Interviewer: This site on a short chain dehydrogenase-like domain protein from Sphingomonas mixes a largely hydrophobic strand with a helix and loop bearing both charges. How does a nanobody satisfy them together?

The target is: MRLILSERDDIAACVRDARARLGTDDSLVVVIRESSDSLFAARARALIAPLAIEAAPLTRINAVLSHNGARAADVEAAISYLETALSTTGQIVEIR

The starting nanobody, numbered sequentially rather than by an antibody scheme, is: QVQLVESGGGLVQPGGSLRLSCAASGFTLSKYYVGWFRQDPGKEREFVAALFWSSGTTAYADSVKGRFTISRDNAKNTLYLQMNNPKPEDTAVYYCARDGGEISIREPEGYAYWGQGTQVTVSS

Designer: Every structure and binding effect here is a computed estimate, and none is measured. The binder's CDR3 pairs with the target strand and reaches target Asp9 and Arg21, while CDR1 and CDR2 meet the helix around target Asp17 and Ala20.

Interviewer: With the start as the running best, does the binder gain or lose affinity with glutamate in place of Asp99 and tyrosine in place of Ser104?

Designer: It is predicted to lose affinity. Both CDR3 positions keep their roles: a salt bridge to target Arg21 and packing against target Ile4. Binder Lys31 loses contacts with the helix while other residues gain some, so the larger side chains may shift the fit.

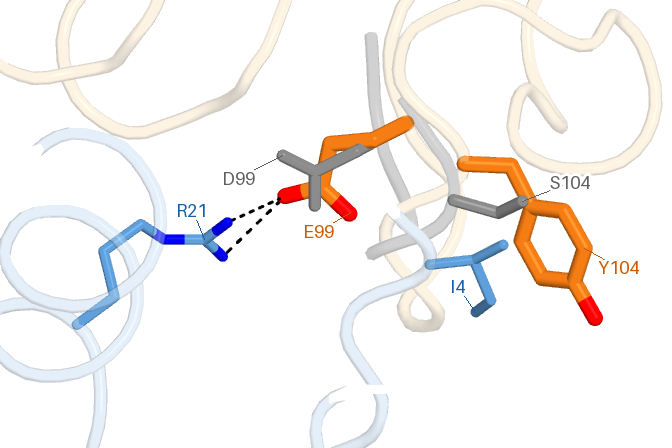
Glu99 and Tyr104 beside target Ile4 and Arg21, with old side chains gray, new ones orange and target residues blue. Throughout, dashed lines are the polar contacts of just the one model drawn; the description keeps to bonds found in a majority of the models.

Interviewer: How would methionine in place of Ile103 and lysine in place of Arg106 change engagement?

Designer: They weaken it in the prediction. Like isoleucine, Met103 nestles among target Met1, Leu3, Ala18 and Arg21, with backbone hydrogen bonds to Arg2 and Ile4. Lys106 retains the bonds to target Ser6 and Asp9 but loses the packing against Arg8. That loss, or methionine's greater flexibility, could be the cost.

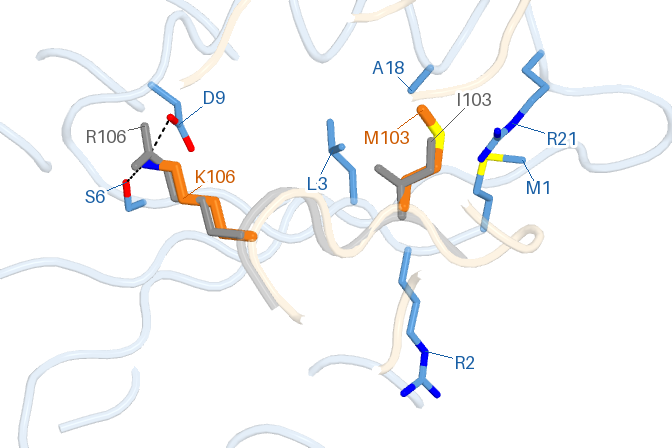
Met103 and Lys106 with target Met1, Leu3, Ser6, Asp9 and Arg21.

Interviewer: Is the binder better with proline in place of Ser55, methionine in place of Ala59 and leucine in place of Ile103?

Designer: No, it is predicted to be far poorer, with no reliable placement on the target. Proline lacks the hydroxyl that Ser55 offers target Asp17, and it restricts the CDR2 backbone. That is one possible cause among three edits.

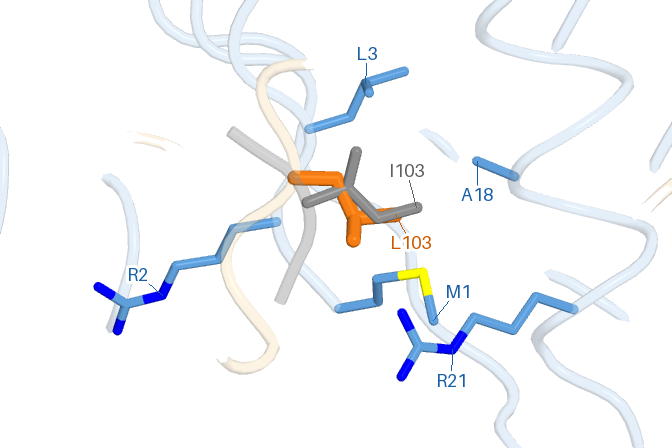
Leu103 with target Met1, Arg2, Leu3, Ala18 and Arg21.

Interviewer: Would binding get stronger with alanine in place of Lys31 and aspartate in place of Ile103?

Designer: No, it is expected to weaken. Ala31, in CDR1, keeps only a backbone hydrogen bond to target Arg21. Asp103 gains a salt bridge to that arginine but loses target Met1, Ala18 and the backbone bond to Arg2. A charge seems a poor trade for hydrophobic packing here.

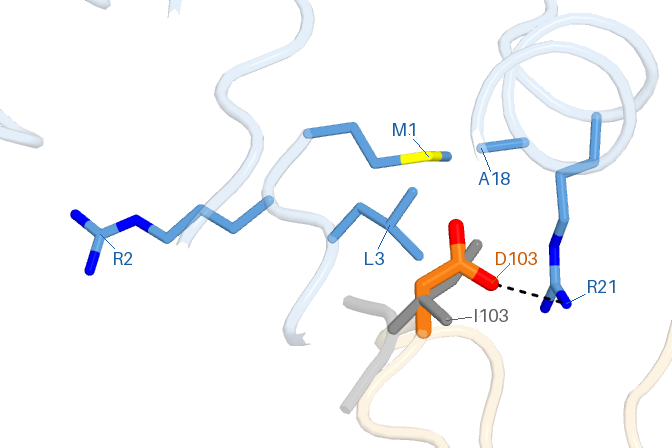
Asp103 with target Met1, Arg2, Leu3, Ala18 and Arg21.

Interviewer: What is the impact of threonine in place of Asp99, phenylalanine in place of Ile103 and lysine in place of Arg106?

Designer: Predicted binding strength drops sharply, and the complex becomes too uncertain to read. Threonine cannot form a salt bridge with target Arg21, and a rigid ring may not fit where isoleucine sits.

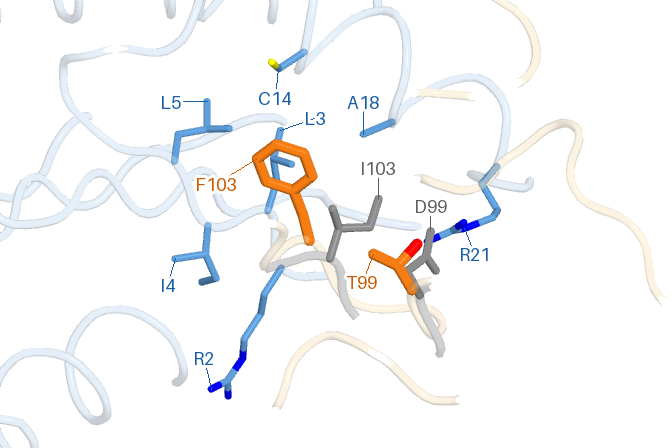
Phe103 and Thr99, laid onto the earlier design's pose, with target Leu3, Ala18 and Arg21.

Interviewer: Do serine in place of Gly101, valine in place of Ile103 and phenylalanine in place of Ser104 weaken or strengthen the association?

Designer: They weaken the modelled association. Position 101 loses its backbone hydrogen bond to target Arg21, and Phe104 merely keeps the contact with target Ile4. Valine, a carbon shorter than isoleucine, holds the strand but no longer reaches target Ala18 or Arg21, suggesting an underfilled space.

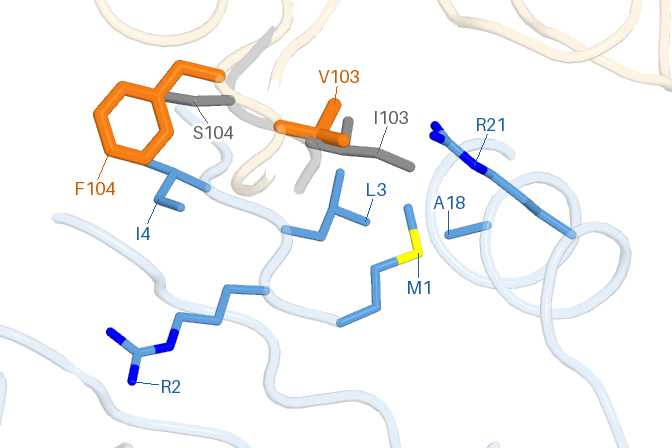
Val103 and Phe104 with target Met1, Leu3, Ile4, Ala18 and Arg21.

Interviewer: Is affinity likely to rise or fall with tyrosine in place of Ile103 and tryptophan in place of Ser104?

Designer: It is predicted to fall steeply, with no dependable binding arrangement. Adjacent large rings may crowd the stretch of CDR3 that pairs with the target strand.

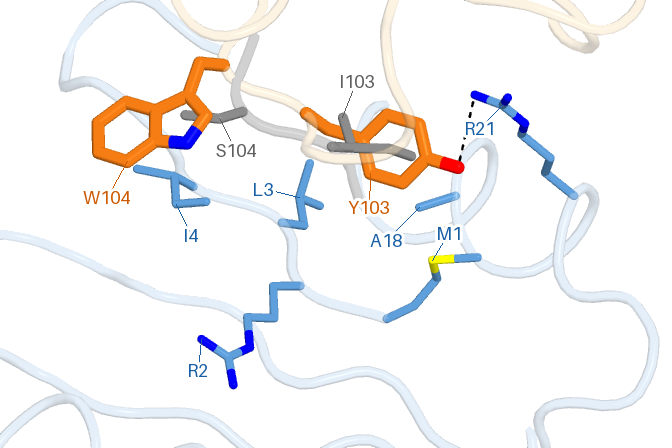
Tyr103 and Trp104 with target Met1, Leu3, Ile4, Ala18 and Arg21.

Interviewer: What happens to engagement with alanine in place of Tyr33 and leucine in place of Phe52?

Designer: Modelled engagement is much weaker. Tyr33 only grazes target Cys14, Asp17 and Arg21, and alanine retains just a trace of the last. Leu52 keeps target Asp17 but trades Ala20 for Cys14. These changes look modest for such a loss, so the rings may also support the binder's loops.

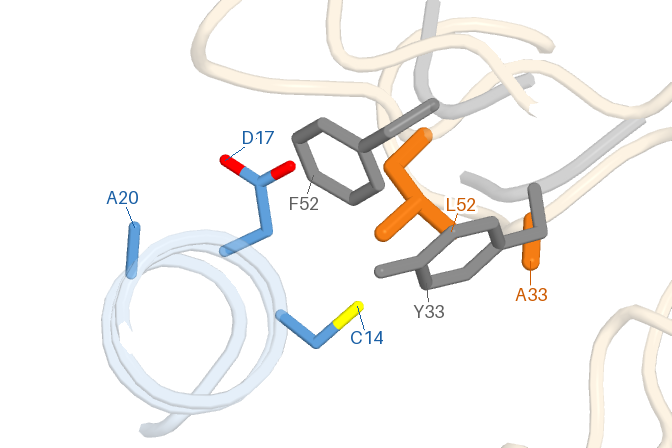
Leu52 and Ala33 with target Cys14, Asp17 and Ala20.

Interviewer: Would glycine in place of Asp99 and leucine in place of Gly101 improve on the running best?

Designer: No, the predicted binder is poorer. The salt bridge and backbone hydrogen bond that these positions make to target Arg21 both vanish. New helix contacts from binder Phe52 and Trp53 apparently do not compensate.

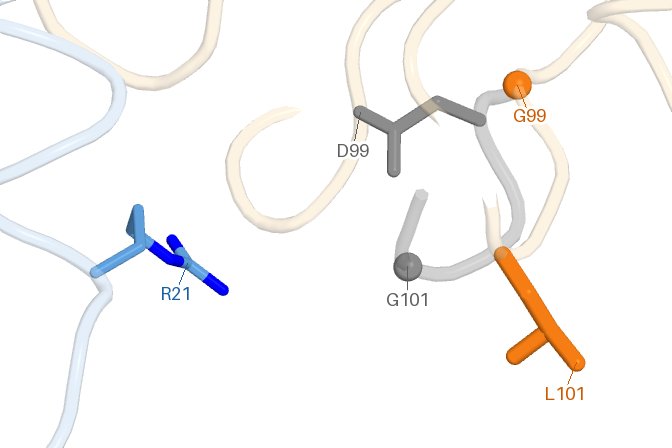
Gly99 and Leu101 with target Arg21.

Interviewer: If the binder carried aspartate in place of Thr57 and threonine in place of Ser104, would it bind more strongly?

Designer: No, predicted binding stays about the same. Asp57 drops the hydrogen bond to target Asp17, and Thr104 only brushes target Leu3 and Ile4. New packing from binder Tyr33 and Phe52 may offset those losses.

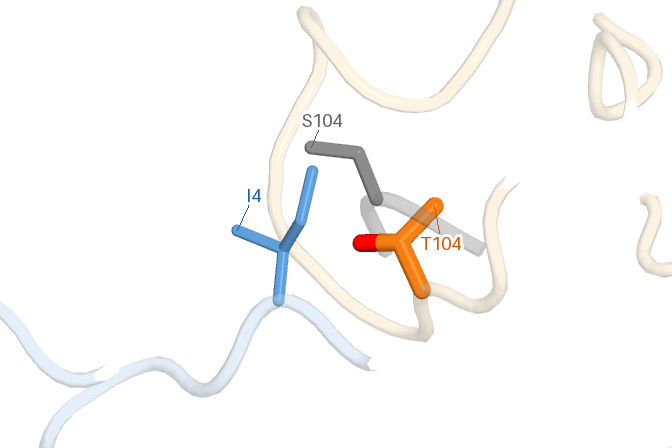
Thr104 with target Ile4.

Interviewer: How is binding strength affected by arginine in place of Gly101 and leucine in place of Ile103?

Designer: It decreases in the model. Arg101 gives up the backbone bond to target Arg21 and only skims Met1 and Arg2. Leu103 preserves the strand pairing but also loses target Arg21. Both edits loosen the hold on that residue, which may explain the decline.

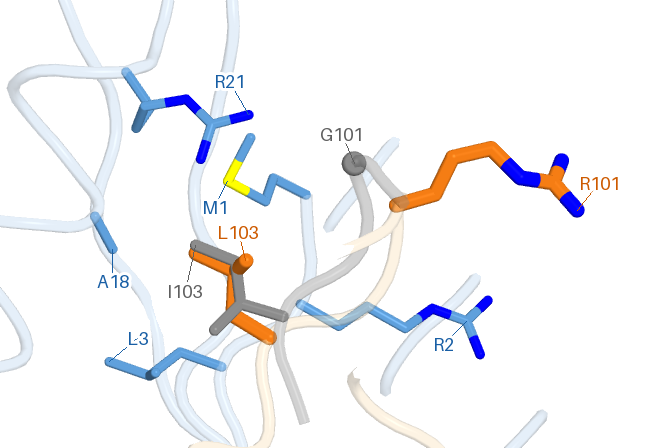
Leu103 and Arg101 with target Met1, Arg2, Leu3, Ala18 and Arg21.

Interviewer: Which way does the association move with tryptophan in place of Lys31 and asparagine in place of Phe52?

Designer: It is predicted to weaken greatly, and the binder finds no convincing position. Both original residues lie against target Ala20. Added bulk at 31 or the loss of a hydrophobic ring at 52 could disturb that fit.

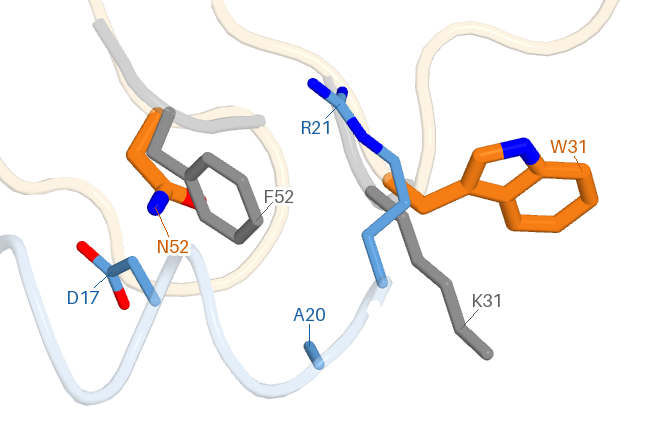
Trp31 and Asn52, laid onto the earlier design's pose, with target Asp17, Ala20 and Arg21.

Interviewer: Is affinity gained or lost with lysine in place of Ala59 and tyrosine in place of Gly101?

Designer: A loss is predicted. Lys59 approaches target Asp9 and Asp10 without forming a salt bridge. Tyr101 packs against target Met1 and bonds to its backbone, while binder Gly100 takes over the bond to target Arg21. The contacts do not readily explain this result.

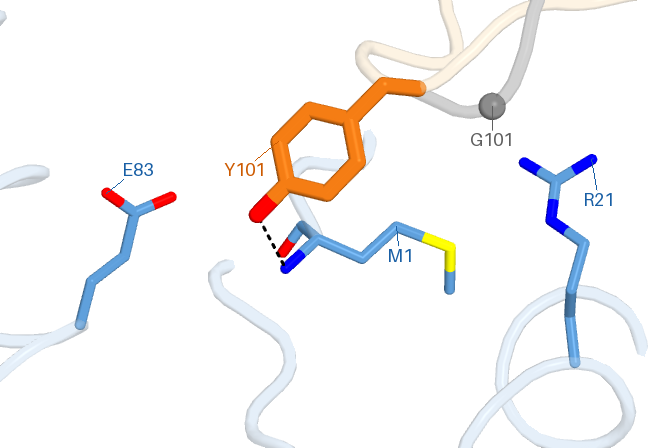
Tyr101 with target Met1, Arg21 and Glu83.

Interviewer: How would aspartate in place of both Ser55 and Ala59 alter engagement?

Designer: It becomes much weaker in the prediction. Asp55 replaces a hydrogen bond to target Asp17 with a nearby like charge, and Asp59 sits close to target Asp9. Repulsion is the likely cause.

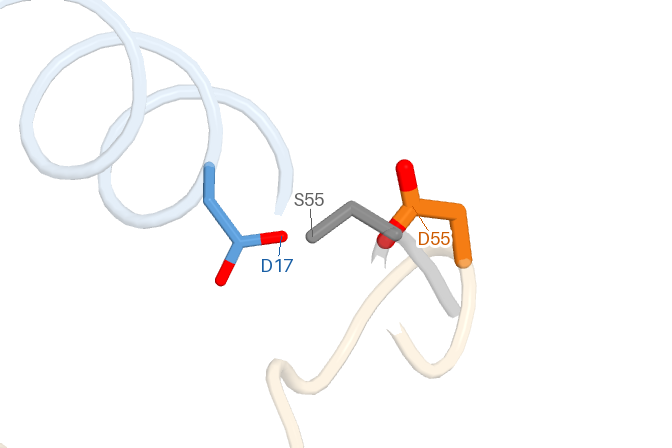
Asp55 with target Asp17.

Interviewer: Do lysine in place of Ser55 and tyrosine in place of Asp99 make a better binder?

Designer: No, a far poorer one is predicted, with no trustworthy complex. Lysine could complement target Asp17, but tyrosine removes the charge that pairs with target Arg21.

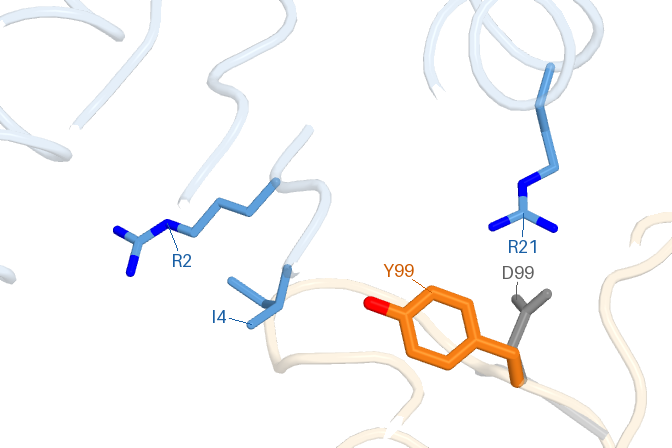
Tyr99, laid onto the earlier design's pose, with target Arg2, Ile4 and Arg21.

Interviewer: Would binding strengthen with lysine in place of Ser55 and asparagine in place of Thr57?

Designer: Yes, it is predicted to strengthen, and this variant becomes the running best. Asn57 keeps the hydrogen bond to target Asp17, while Lys55 makes no lasting contact. Binder Tyr33 settles against target Asp17, Ala18 and Arg21 as Lys31 loses contacts. Similar shifts occur in poorer variants, so they cannot alone explain the gain. Since Lys55 is tolerated here, suspicion for the previous variant falls on Tyr99.

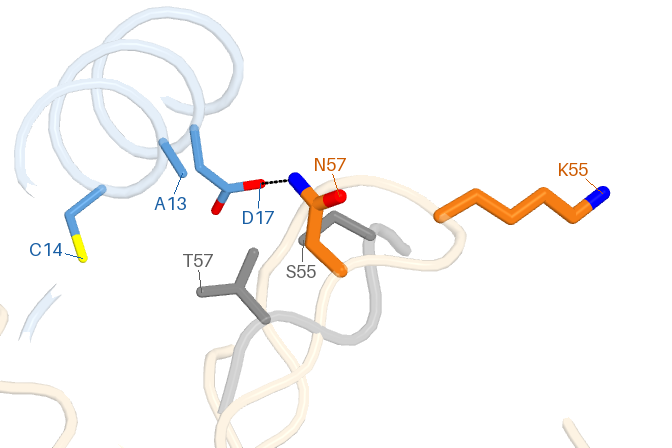
Asn57 and Lys55 with target Ala13, Cys14 and Asp17.

Interviewer: On that running best, what is the effect of arginine in place of Tyr32 and aspartate in place of Gly101?

Designer: Predicted binding strength increases, and both edits are carried forward. Arg32 packs against target Arg21 despite their like charges, where tyrosine barely reaches it. Asp101 only grazes target Met1 and Arg21, though its charge may ease the repulsion. Binder Lys55 also gains a salt bridge to target Asp17, and Lys31 regains helix packing. Neither edit can be credited alone.

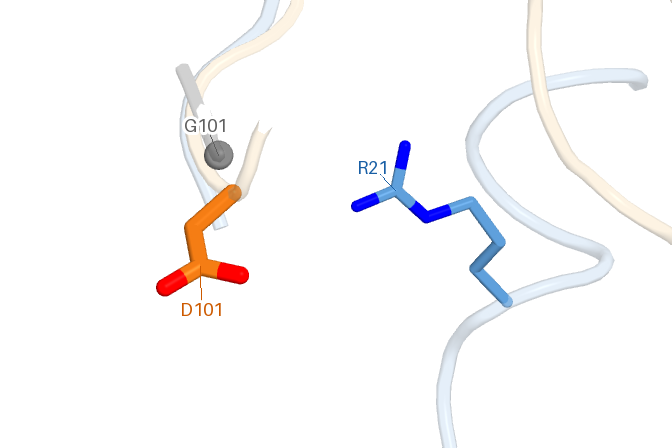
Asp101 with target Arg21.

Interviewer: Do asparagine in place of Lys55, tyrosine in place of Glu102 and glycine in place of Ala112 weaken or strengthen the association?

Designer: They strengthen it in the model, giving a new running best. Asn55 swaps the salt bridge with target Asp17, and a bond to the Arg16 backbone, for a hydrogen bond to Asp17. Tyr102 packs against target Arg2 and Ile4 as glutamate does, perhaps more snugly with its ring. Position 112 makes no stable target contact either way, and the source of the gain is uncertain.

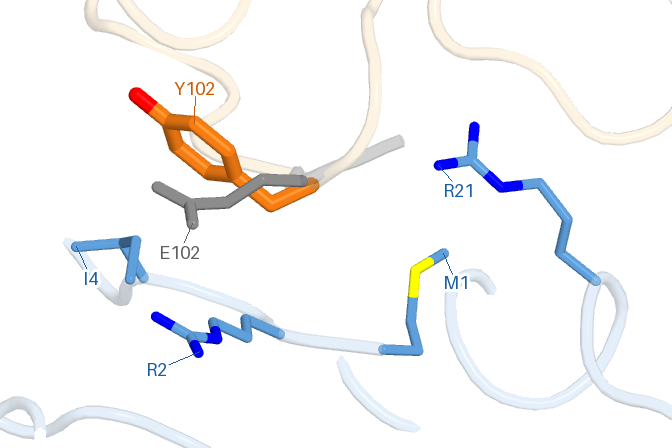
Tyr102 with target Met1, Arg2, Ile4 and Arg21.

Interviewer: Which design is best overall?

Designer: That last variant, which carries Arg32, Asn55, Asn57, Asp101, Tyr102 and Gly112. It is predicted to bind far better than the start, with a confidently modelled interface.

Its sequence is: QVQLVESGGGLVQPGGSLRLSCAASGFTLSKRYVGWFRQDPGKEREFVAALFWSNGNTAYADSVKGRFTISRDNAKNTLYLQMNNPKPEDTAVYYCARDGDYISIREPEGYGYWGQGTQVTVSS

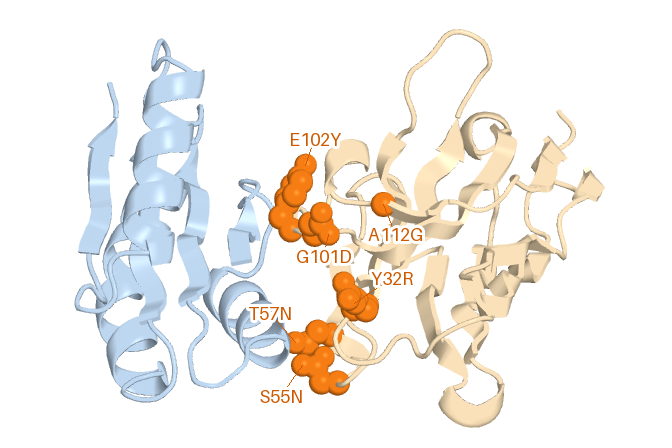
The final complex, with the target pale blue, the binder pale orange and side chains that differ from the start as orange spheres.

Interviewer: What does this target want from a binder?

Designer: The predictions favor CDR3 paired with the target strand, with Ile103 wedged between strand and helix, Tyr102 alongside and a small residue at 104. They favor charge partners too: Asp99 for target Arg21, Arg106 for target Asp9 and framework Asp62 for target Arg8. Around target Asp17, they favor the rings of Tyr33 and Phe52 and hydrogen bond donors such as Asn55 and Asn57.

They disfavor acids at 55 and 59 together, stripping the rings from 33 and 52, and replacing Asp99 or Ile103, even with close relatives. Because every variant combines edits, these are patterns across variants rather than isolated effects.